# Minibinder design review: the Chloroflexota ribonuclease P protein component

Target, the ribonuclease P protein component from Chloroflexota (possibly one domain of it): MLNRKFRLTRSNDFQRVKQKGTSFAHPIMILIKLPNPDPLLRIGISAGRTVGNAVLRNRAKRRMRASLKGFIPQLQIGWDLVFLARKPITDATYTELIGAEKQLLERAGLFKHENESSSG

Starting minibinder, 83 residues: NDEKREELERLQAIYAVLEDIDDALIARLLKLSRAIKRKEAGKEGGVEEDKEEHRATYPVFDKVFAILFALYRRINELKRALQ

The two are predicted to dock like this:
């Protein structure tokens, strides 16, 4: 599981991000980002019934938590993030999960290195 | 009221059609990306044609998804208003 300090846990927070956030799509998952006014990074992971039964949904969530763990030190704070599994994730390799997450995080501008602003 | 209910029905119908298109685009993009990786690993021909199609298809997928997500939000807004 993700470290507790990086978890988005409340149902209302999930719904707020889904309704108000900016979305980025990949064939196997969706990233939604919403600014958090506190200097926090919180990540939620969701898999709906389109992914499959409870066993398949729990497997998808576990795989996404594992694959995202390595990215967290590289990400900007000040964001609530939700990753939504899509139907094809059940057939995705671990490498495909990593690639999708990297692509989505890049498109969303969430990596902290290279200072998108000056000063170093 | 009746106007909101009629709008909801129309948007749900549009959403269903776009969802089928989204599913087809997802399937095609995954097929292309997996073929590209296999062909590069095996040094097979046809990689550049697959890359060109993937590059051309992804913006369409992005636009279809953006419309679907906007519809999803409006549909949910209408459902809440209609209780």
């Amino acid at each position: 599981m993700l470290n507790r300090k990086f978890r988005l846990t409340r149902s209302n927070d999930f719904q707020r991000v889904k309704q108000k956030g900016t979305s980025f799509a990949h064939p196997i998952m969706i990233l939604i980002k919403l600014p958090n006014p506190d200097p926090l990074l919180r990540i939620g992971i969701s898999a709906g019934r389109t992914v499959g039964n409870a066993v398949l949904r729990n497997r998808a969530k576990r795989r996404m938590r594992a694959s995202l763990k390595g990215f967290i030190p590289q990400l900007q704070i000040g964001w609530d993030l939700v990753f939504l599994a899509r139907k094809p994730i059940t057939d995705a390799t671990y490498t495909e999960l990593i690639g999708a997450e990297k692509q989505l995080l890049e498109r969303a501008g969430l990596f902290k290195h290279e200072n998108e602003s000056s000063s170093g | 009221n009746d106007e909101k209910r009629e709008e909801l029905e129309r948007l749900q119908a549009i959403y269903a059609v776009l969802e089928d298109i989204d599913d087809a685009l997802i399937a095609r993009l995954l097929k292309l990306s997996r073929a590209i990786k296999r062909k590069e690993a095996g040094k097979e021909g046809g990689v550049e044609e697959d890359k060109e199609e993937h590059r051309a298809t992804y913006p369409v997928f992005d636009k279809v998804f953006a419309i679907l997500f906007a519809l999803y939000r409006r549909i949910n807004e209408l459902k809440r208003a209609l209780q």

The site centres on a target strand and loop running from Ser23 through Ala25 and His26 to Pro27 and Ile28. The binder's first helix reaches from that loop to target Arg86, Pro88 and Glu96, while its second follows the strand toward target Lys18, Gln19 and Gly21. All structures and binding effects described here are computed, not measured. Each candidate is built on the parent, the best design at that point.

## Around the target's Pro27 loop

The first candidate is L29K+D62A. Binder Leu29 rests against target Pro27, and binder Asp62 forms a salt bridge with target Arg107. The pair is predicted to be strongly deleterious, and no reliable binding pose emerges. Adding a positive charge and removing a negative one may suit this arginine-rich surface poorly.

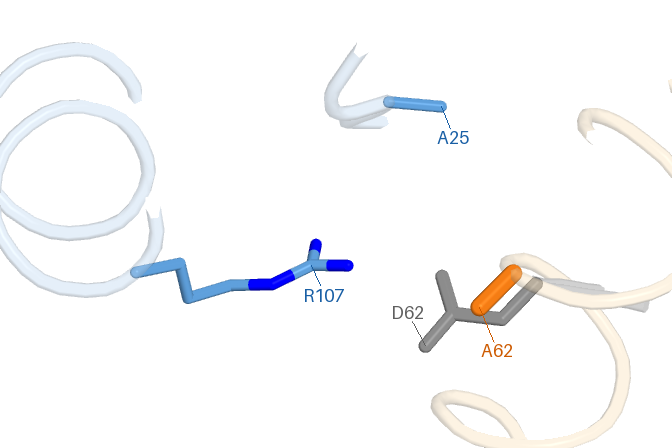
D62A overlaid on the parent's pose near target Ala25 and Arg107, with the old side chain gray, the new one orange and target residues blue. The close-ups each come from a single predicted structure, whose polar contacts are dashed; only those that persist from model to model count as bonds in the text.

In L30I+Y58R+F65Y, the original leucine touches target Pro27, Ile28 and Pro88. The tyrosine lies on target Pro27 and hydrogen-bonds to Gln103 and the Ala25 backbone, and the phenylalanine covers target Ser23, Ala25 and Ile30. The predicted effect is strongly deleterious. The isoleucine loses Ile28, while binder Tyr65 keeps its packing and adds a hydrogen bond to target Ser23. Binder Arg58 retains only the backbone bond and sits near target Arg107, suggesting charge repulsion.

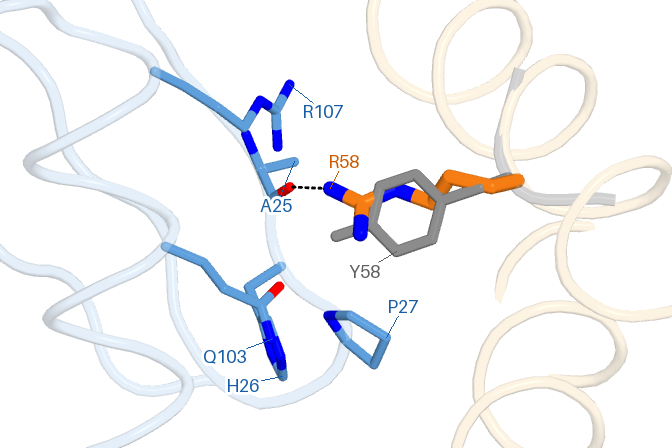
Y58R with target Ala25, His26, Pro27, Gln103 and Arg107.

I26W+Y72S+R80Q replaces an isoleucine packed against target Pro27 and Arg86, a tyrosine with no steady partner, and an arginine that grazes target Gln19. It is predicted to be highly deleterious, and the binder cannot be placed with confidence. Tryptophan may be too bulky for the space beside the loop.

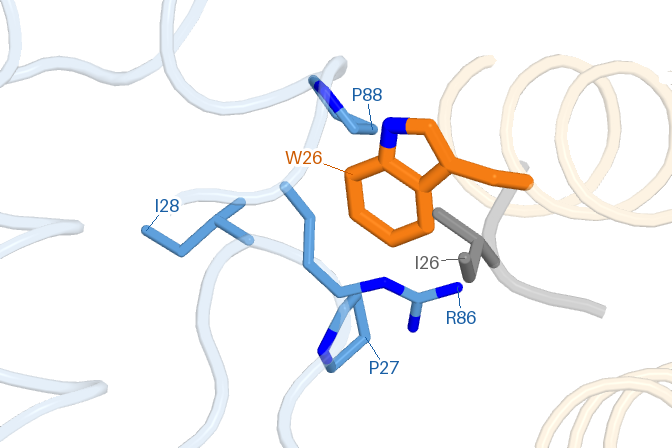
I26W with target Pro27, Ile28, Arg86 and Pro88.

I26Y+F61D changes the same isoleucine along with binder Phe61, which spans target Ala25, His26 and Pro27. The prediction is strongly deleterious, with no dependable pose. Plausibly, aspartate puts a charge where a ring covered a largely nonpolar patch, and tyrosine may add crowding.

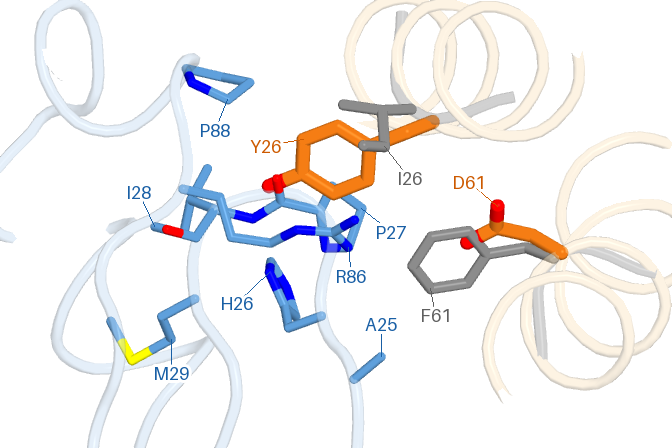
I26Y+F61D overlaid on the parent's pose, with target Ala25, His26, Pro27, Ile28, Met29, Arg86 and Pro88.

## Target Arg86 and the Lys18 edge

Of the residues changed in D22H+G45A+T57L, only binder Asp22 has a steady contact, a salt bridge to target Arg86. The candidate is predicted to be beneficial and becomes the parent. Binder His22 both hydrogen-bonds to Arg86 and lies against it, while binder Ile26 loses its contact with that arginine. A polar ring can suit arginine's flat head, but alanine and leucine could also help by stabilizing the binder's fold.

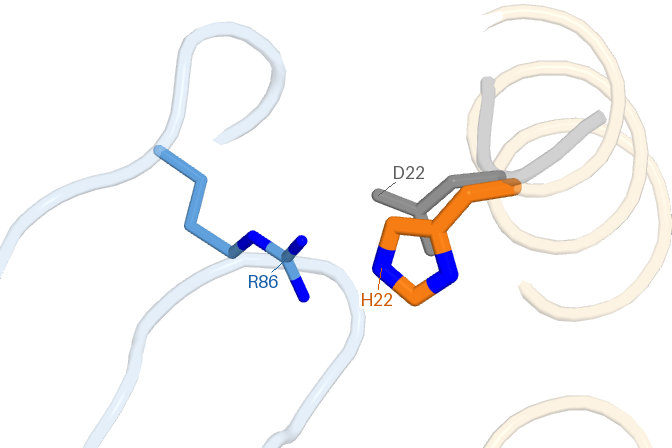
D22H with target Arg86.

I26G+F69M removes a side chain resting on target Pro27 and replaces a ring that touches target Ser23 and Ile32. Predicted to be beneficial, both mutations pass into the new parent. The glycine only skims target Pro27 and Pro88, and the methionine keeps Ser23. Binder Glu19 gains a salt bridge to target Arg86 and contact with Thr50, while binder Leu30 leaves both prolines. Less bulk at position 26 may let the first helix settle differently.

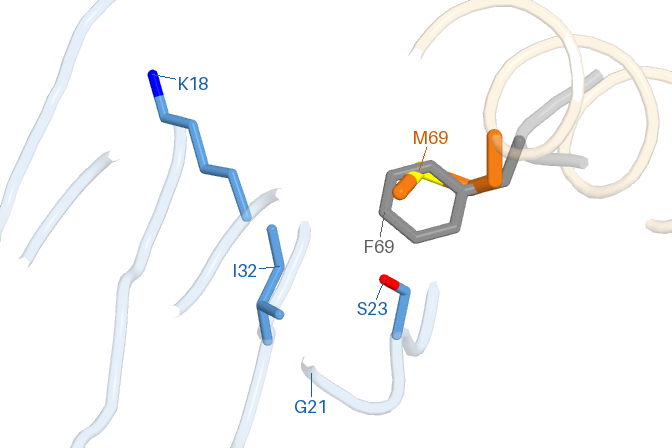
F69M with target Lys18, Gly21, Ser23 and Ile32.

Next comes D62M+Y72M+A81E. In this parent, binder Tyr72 leans on target Lys18, while binder Asp62 and Ala81 have no steady partner. The set is predicted to be beneficial and is carried forward. Binder Met72 keeps the Lys18 contact and Met62 brushes target Ala25. Target Arg86 gains packing from binder Glu19 but loses its hydrogen bond to His22. These small shifts do not clearly explain the gain.

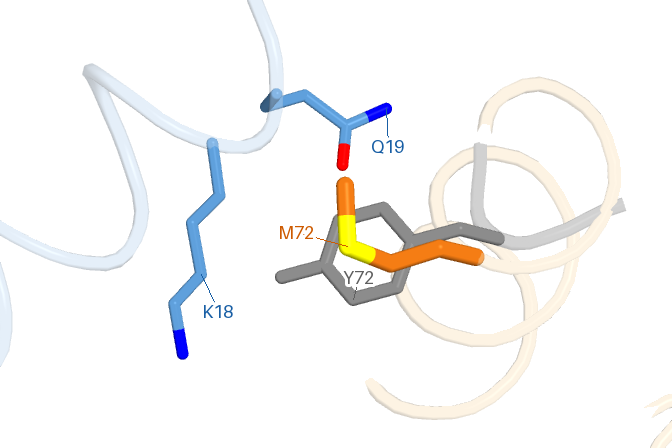
Y72M with target Lys18 and Gln19.

D23L+Y58E+R73N alters both helices. Binder Asp23 pairs with target Arg86, hydrogen-bonds to Thr50 and touches Lys87 and Pro88. Binder Tyr58 now only grazes target Ala25 and Arg107, and binder Arg73 hydrogen-bonds to the backbone of target Gln19 and Gly21. The outcome is predicted to be strongly deleterious. The new glutamate forms a salt bridge with Arg107, but the leucine scarcely reaches Arg86, the asparagine has no steady contact, and binder Glu19 loses its partners. Polar losses at two sites probably outweigh the new ion pair.

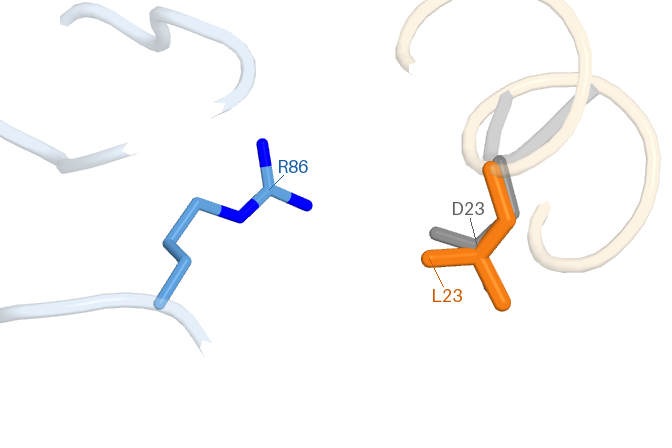
D23L with target Arg86, the parent overlaid on the candidate's pose.

## The central strand and its flanks

F61W+F65V+N76T changes the ring over target Ala25, His26 and Pro27, the ring over target Ser23, Phe24, Ala25 and Ile30, and an asparagine just reaching target Gln19. The combination is predicted to be about neutral, so the parent stays. Tryptophan keeps the same partners, valine retains only Ala25, and threonine meets target Gln15 and Gln19. Binder Glu19 and Asp20 also gain salt bridges to target Arg49. Such gains may offset the reduced strand coverage.

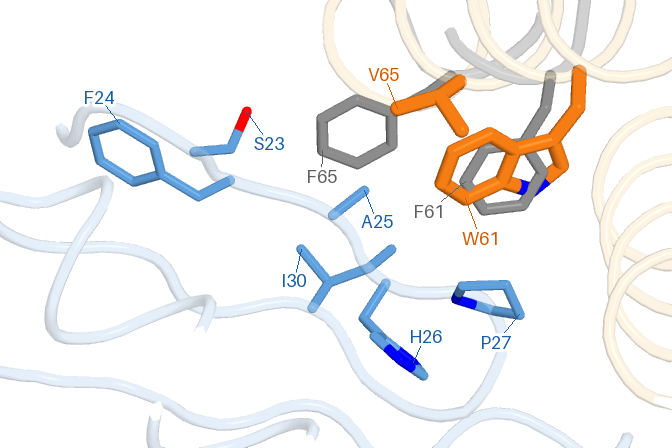
F61W+F65V with target Ser23, Phe24, Ala25, His26, Pro27 and Ile30.

G26I+L57I+F65H replaces the glycine near target Pro27 and Pro88, a leucine without steady contact, and the phenylalanine covering the strand. This is predicted to be strongly deleterious and gives no trustworthy pose. Restoring isoleucine may disturb the first helix's seating, and histidine may be too polar for the strand patch.

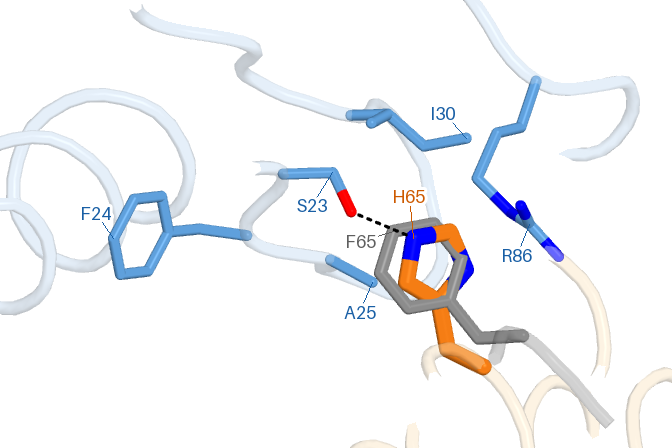
F65H with target Ser23, Phe24, Ala25, Ile30 and Arg86.

In A27Y+F61V+R73I, the original alanine lightly touches target Pro88, the phenylalanine covers target Ala25 through Pro27, and the arginine holds the target backbone at Gln19 and Gly21. A strongly deleterious effect is predicted, with no settled placement. Valine offers less surface and isoleucine has no side-chain hydrogen-bond donor, though crowding by tyrosine could matter too.

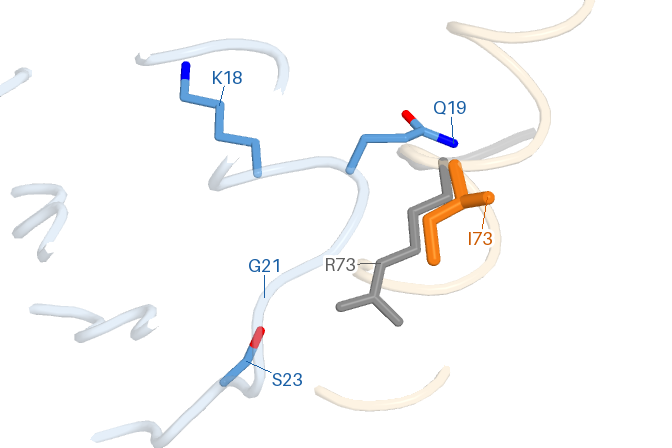
R73I overlaid on the parent's pose, with target Lys18, Gln19, Gly21 and Ser23.

## The polar rim and neighbouring packing

E19Q+N76H affects binder Glu19, which touches target Thr50 and forms a salt bridge with Arg86, and binder Asn76, which skims target Gln19. The pair is predicted to be strongly deleterious. Histidine packs against target Gln15 and Gln19, but the new glutamine hardly reaches Thr50 or Arg86, and binder Asp23 loses its Thr50 hydrogen bond. The acid's charge probably helps position this end of the first helix.

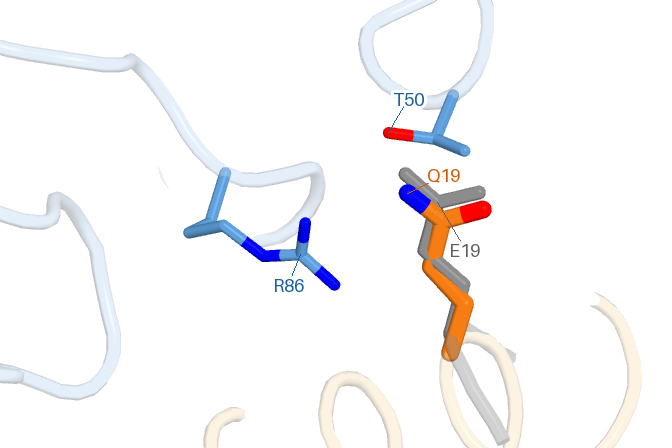
E19Q with target Thr50 and Arg86.

D23S+R73K exchanges the other acid paired with target Arg86 and the arginine bonded to the backbone of target Gln19 and Gly21. Here the prediction is deleterious. The serine only brushes target Arg86, Lys87 and Pro88, and the lysine touches Gln19 without hydrogen bonds. Binder His22 regains its bond to Arg86, apparently too little compensation. Positive charge alone seems not to reproduce the bonding of arginine's branched head.

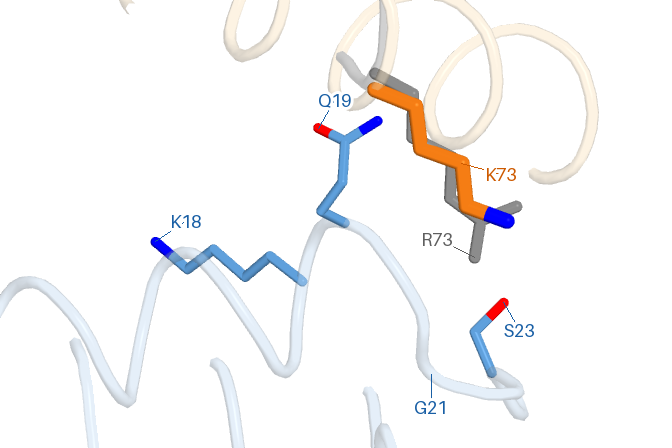
R73K with target Lys18, Gln19, Gly21 and Ser23.

D23I+F61V+M72Y changes the binder's contacts with target Thr50 and Arg86, with the Pro27 patch, and with Lys18, respectively. It is predicted to be highly deleterious, leaving the pose uncertain. Earlier parents accommodate Tyr72, so the missing acid and the smaller side chain at position 61 are the likelier causes.

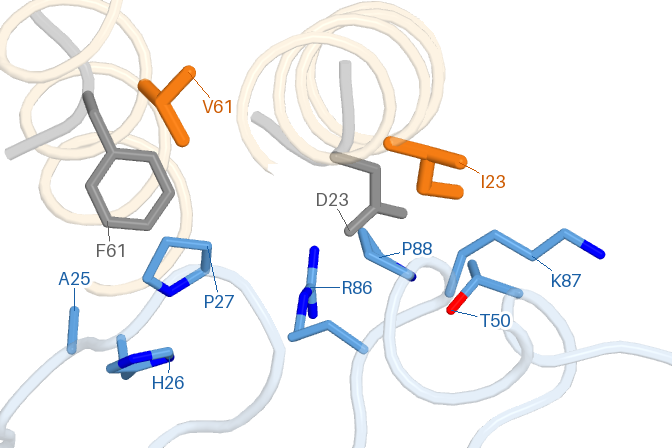
D23I+F61V with target Ala25, His26, Pro27, Thr50, Arg86, Lys87 and Pro88.

F61L+R73Q+N76M replaces the ring on target Ala25 through Pro27, the arginine at target Gln19 and Gly21, and the asparagine near Gln19. The predicted result is strongly deleterious. Leucine reaches only Pro27, and glutamine bonds to the Gln19 backbone but misses Gly21. Methionine adds packing on target Gln15, Lys18 and Gln19, which apparently cannot make up for those losses.

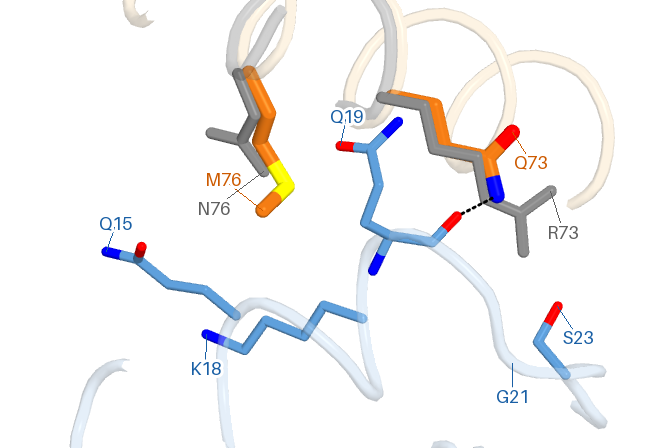
R73Q+N76M with target Gln15, Lys18, Gln19, Gly21 and Ser23.

D20S+M69S+R73S puts serine in place of an aspartate grazing target Thr50, a methionine on target Ser23, and the backbone-binding arginine. The candidate is predicted to be deleterious. None of the serines makes a steady contact, probably for lack of reach, and binder Met72 leaves target Lys18. Since losing the arginine's contacts costs less here, the larger drops in other Arg73 candidates likely involve their accompanying mutations.

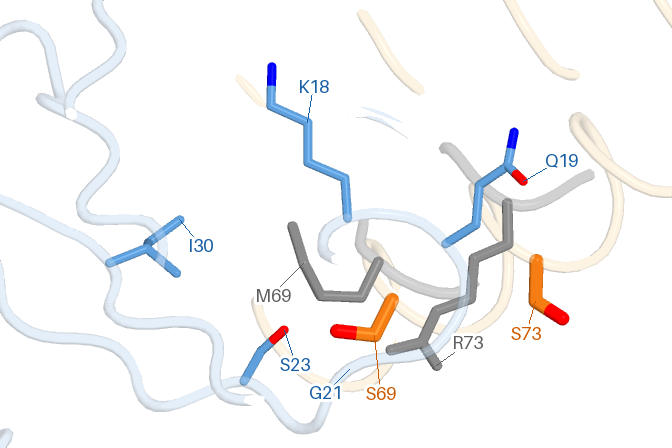
M69S+R73S with target Lys18, Gln19, Gly21, Ser23 and Ile30.

R34H+F65Y changes binder Arg34, which pairs with target Glu96 and hydrogen-bonds to the Asp91 backbone, and the strand-covering binder Phe65. The two are predicted to be strongly deleterious, and no convincing pose results. Histidine is shorter and mostly uncharged, so it probably cannot keep the salt bridge. The tyrosine hydroxyl may also cost something, as both candidates carrying it fare poorly.

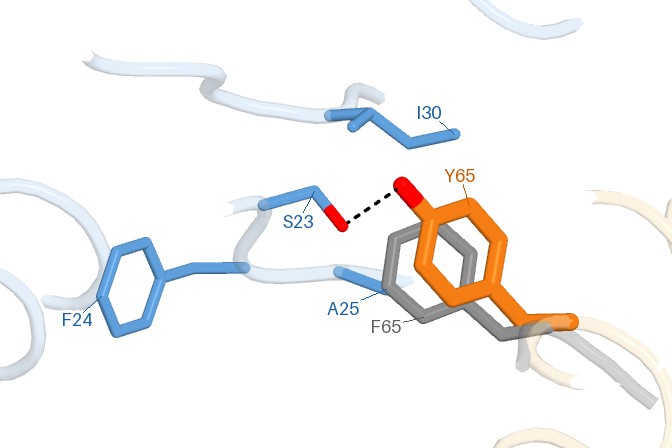
F65Y with target Ser23, Phe24, Ala25 and Ile30.

## The whole interface

The best design carries D22H+I26G+G45A+T57L+D62M+F69M+Y72M+A81E. Together these mutations are predicted to be strongly beneficial relative to the start, and the interface is modelled with confidence.

Final sequence: NDEKREELERLQAIYAVLEDIHDALGARLLKLSRAIKRKEAGKEAGVEEDKEEHRALYPVFMKVFAILMALMRRINELKRELQ

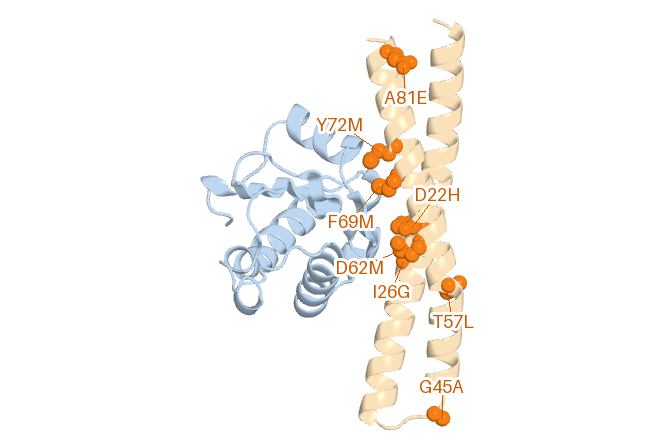
The final complex, with the target pale blue, the binder pale orange and side chains that differ from the start as orange spheres.

The predictions favor a hydrophobic centre flanked by polar anchors, although no mutation is tested alone and each preference is an inference. On the first helix, they favor acids at binder positions 19 and 23, facing target Arg86 and Thr50, and arginine at 34, reaching target Asp91 and Glu96. Between these, binder Leu29 and Leu30 cover target Pro27 and Ile28, and glycine at 26 appears to leave useful room.

On the second helix, the predictions favor a large aromatic at binder position 61 and a nonpolar residue at 65. Phenylalanine suits both, and tryptophan with valine is tolerated alongside N76T. Binder Met69 and Met72 supply flexible packing on target Ser23 and Lys18, and arginine at 73 best engages the target backbone at Gln19 and Gly21.

The changes to avoid, on these predictions, are bulk at binder position 26, uncharged replacements at 19 or 23, smaller or charged residues at 61, polar rings at 65, loss of the arginine at 34 or 73, and positive charge near target Arg107.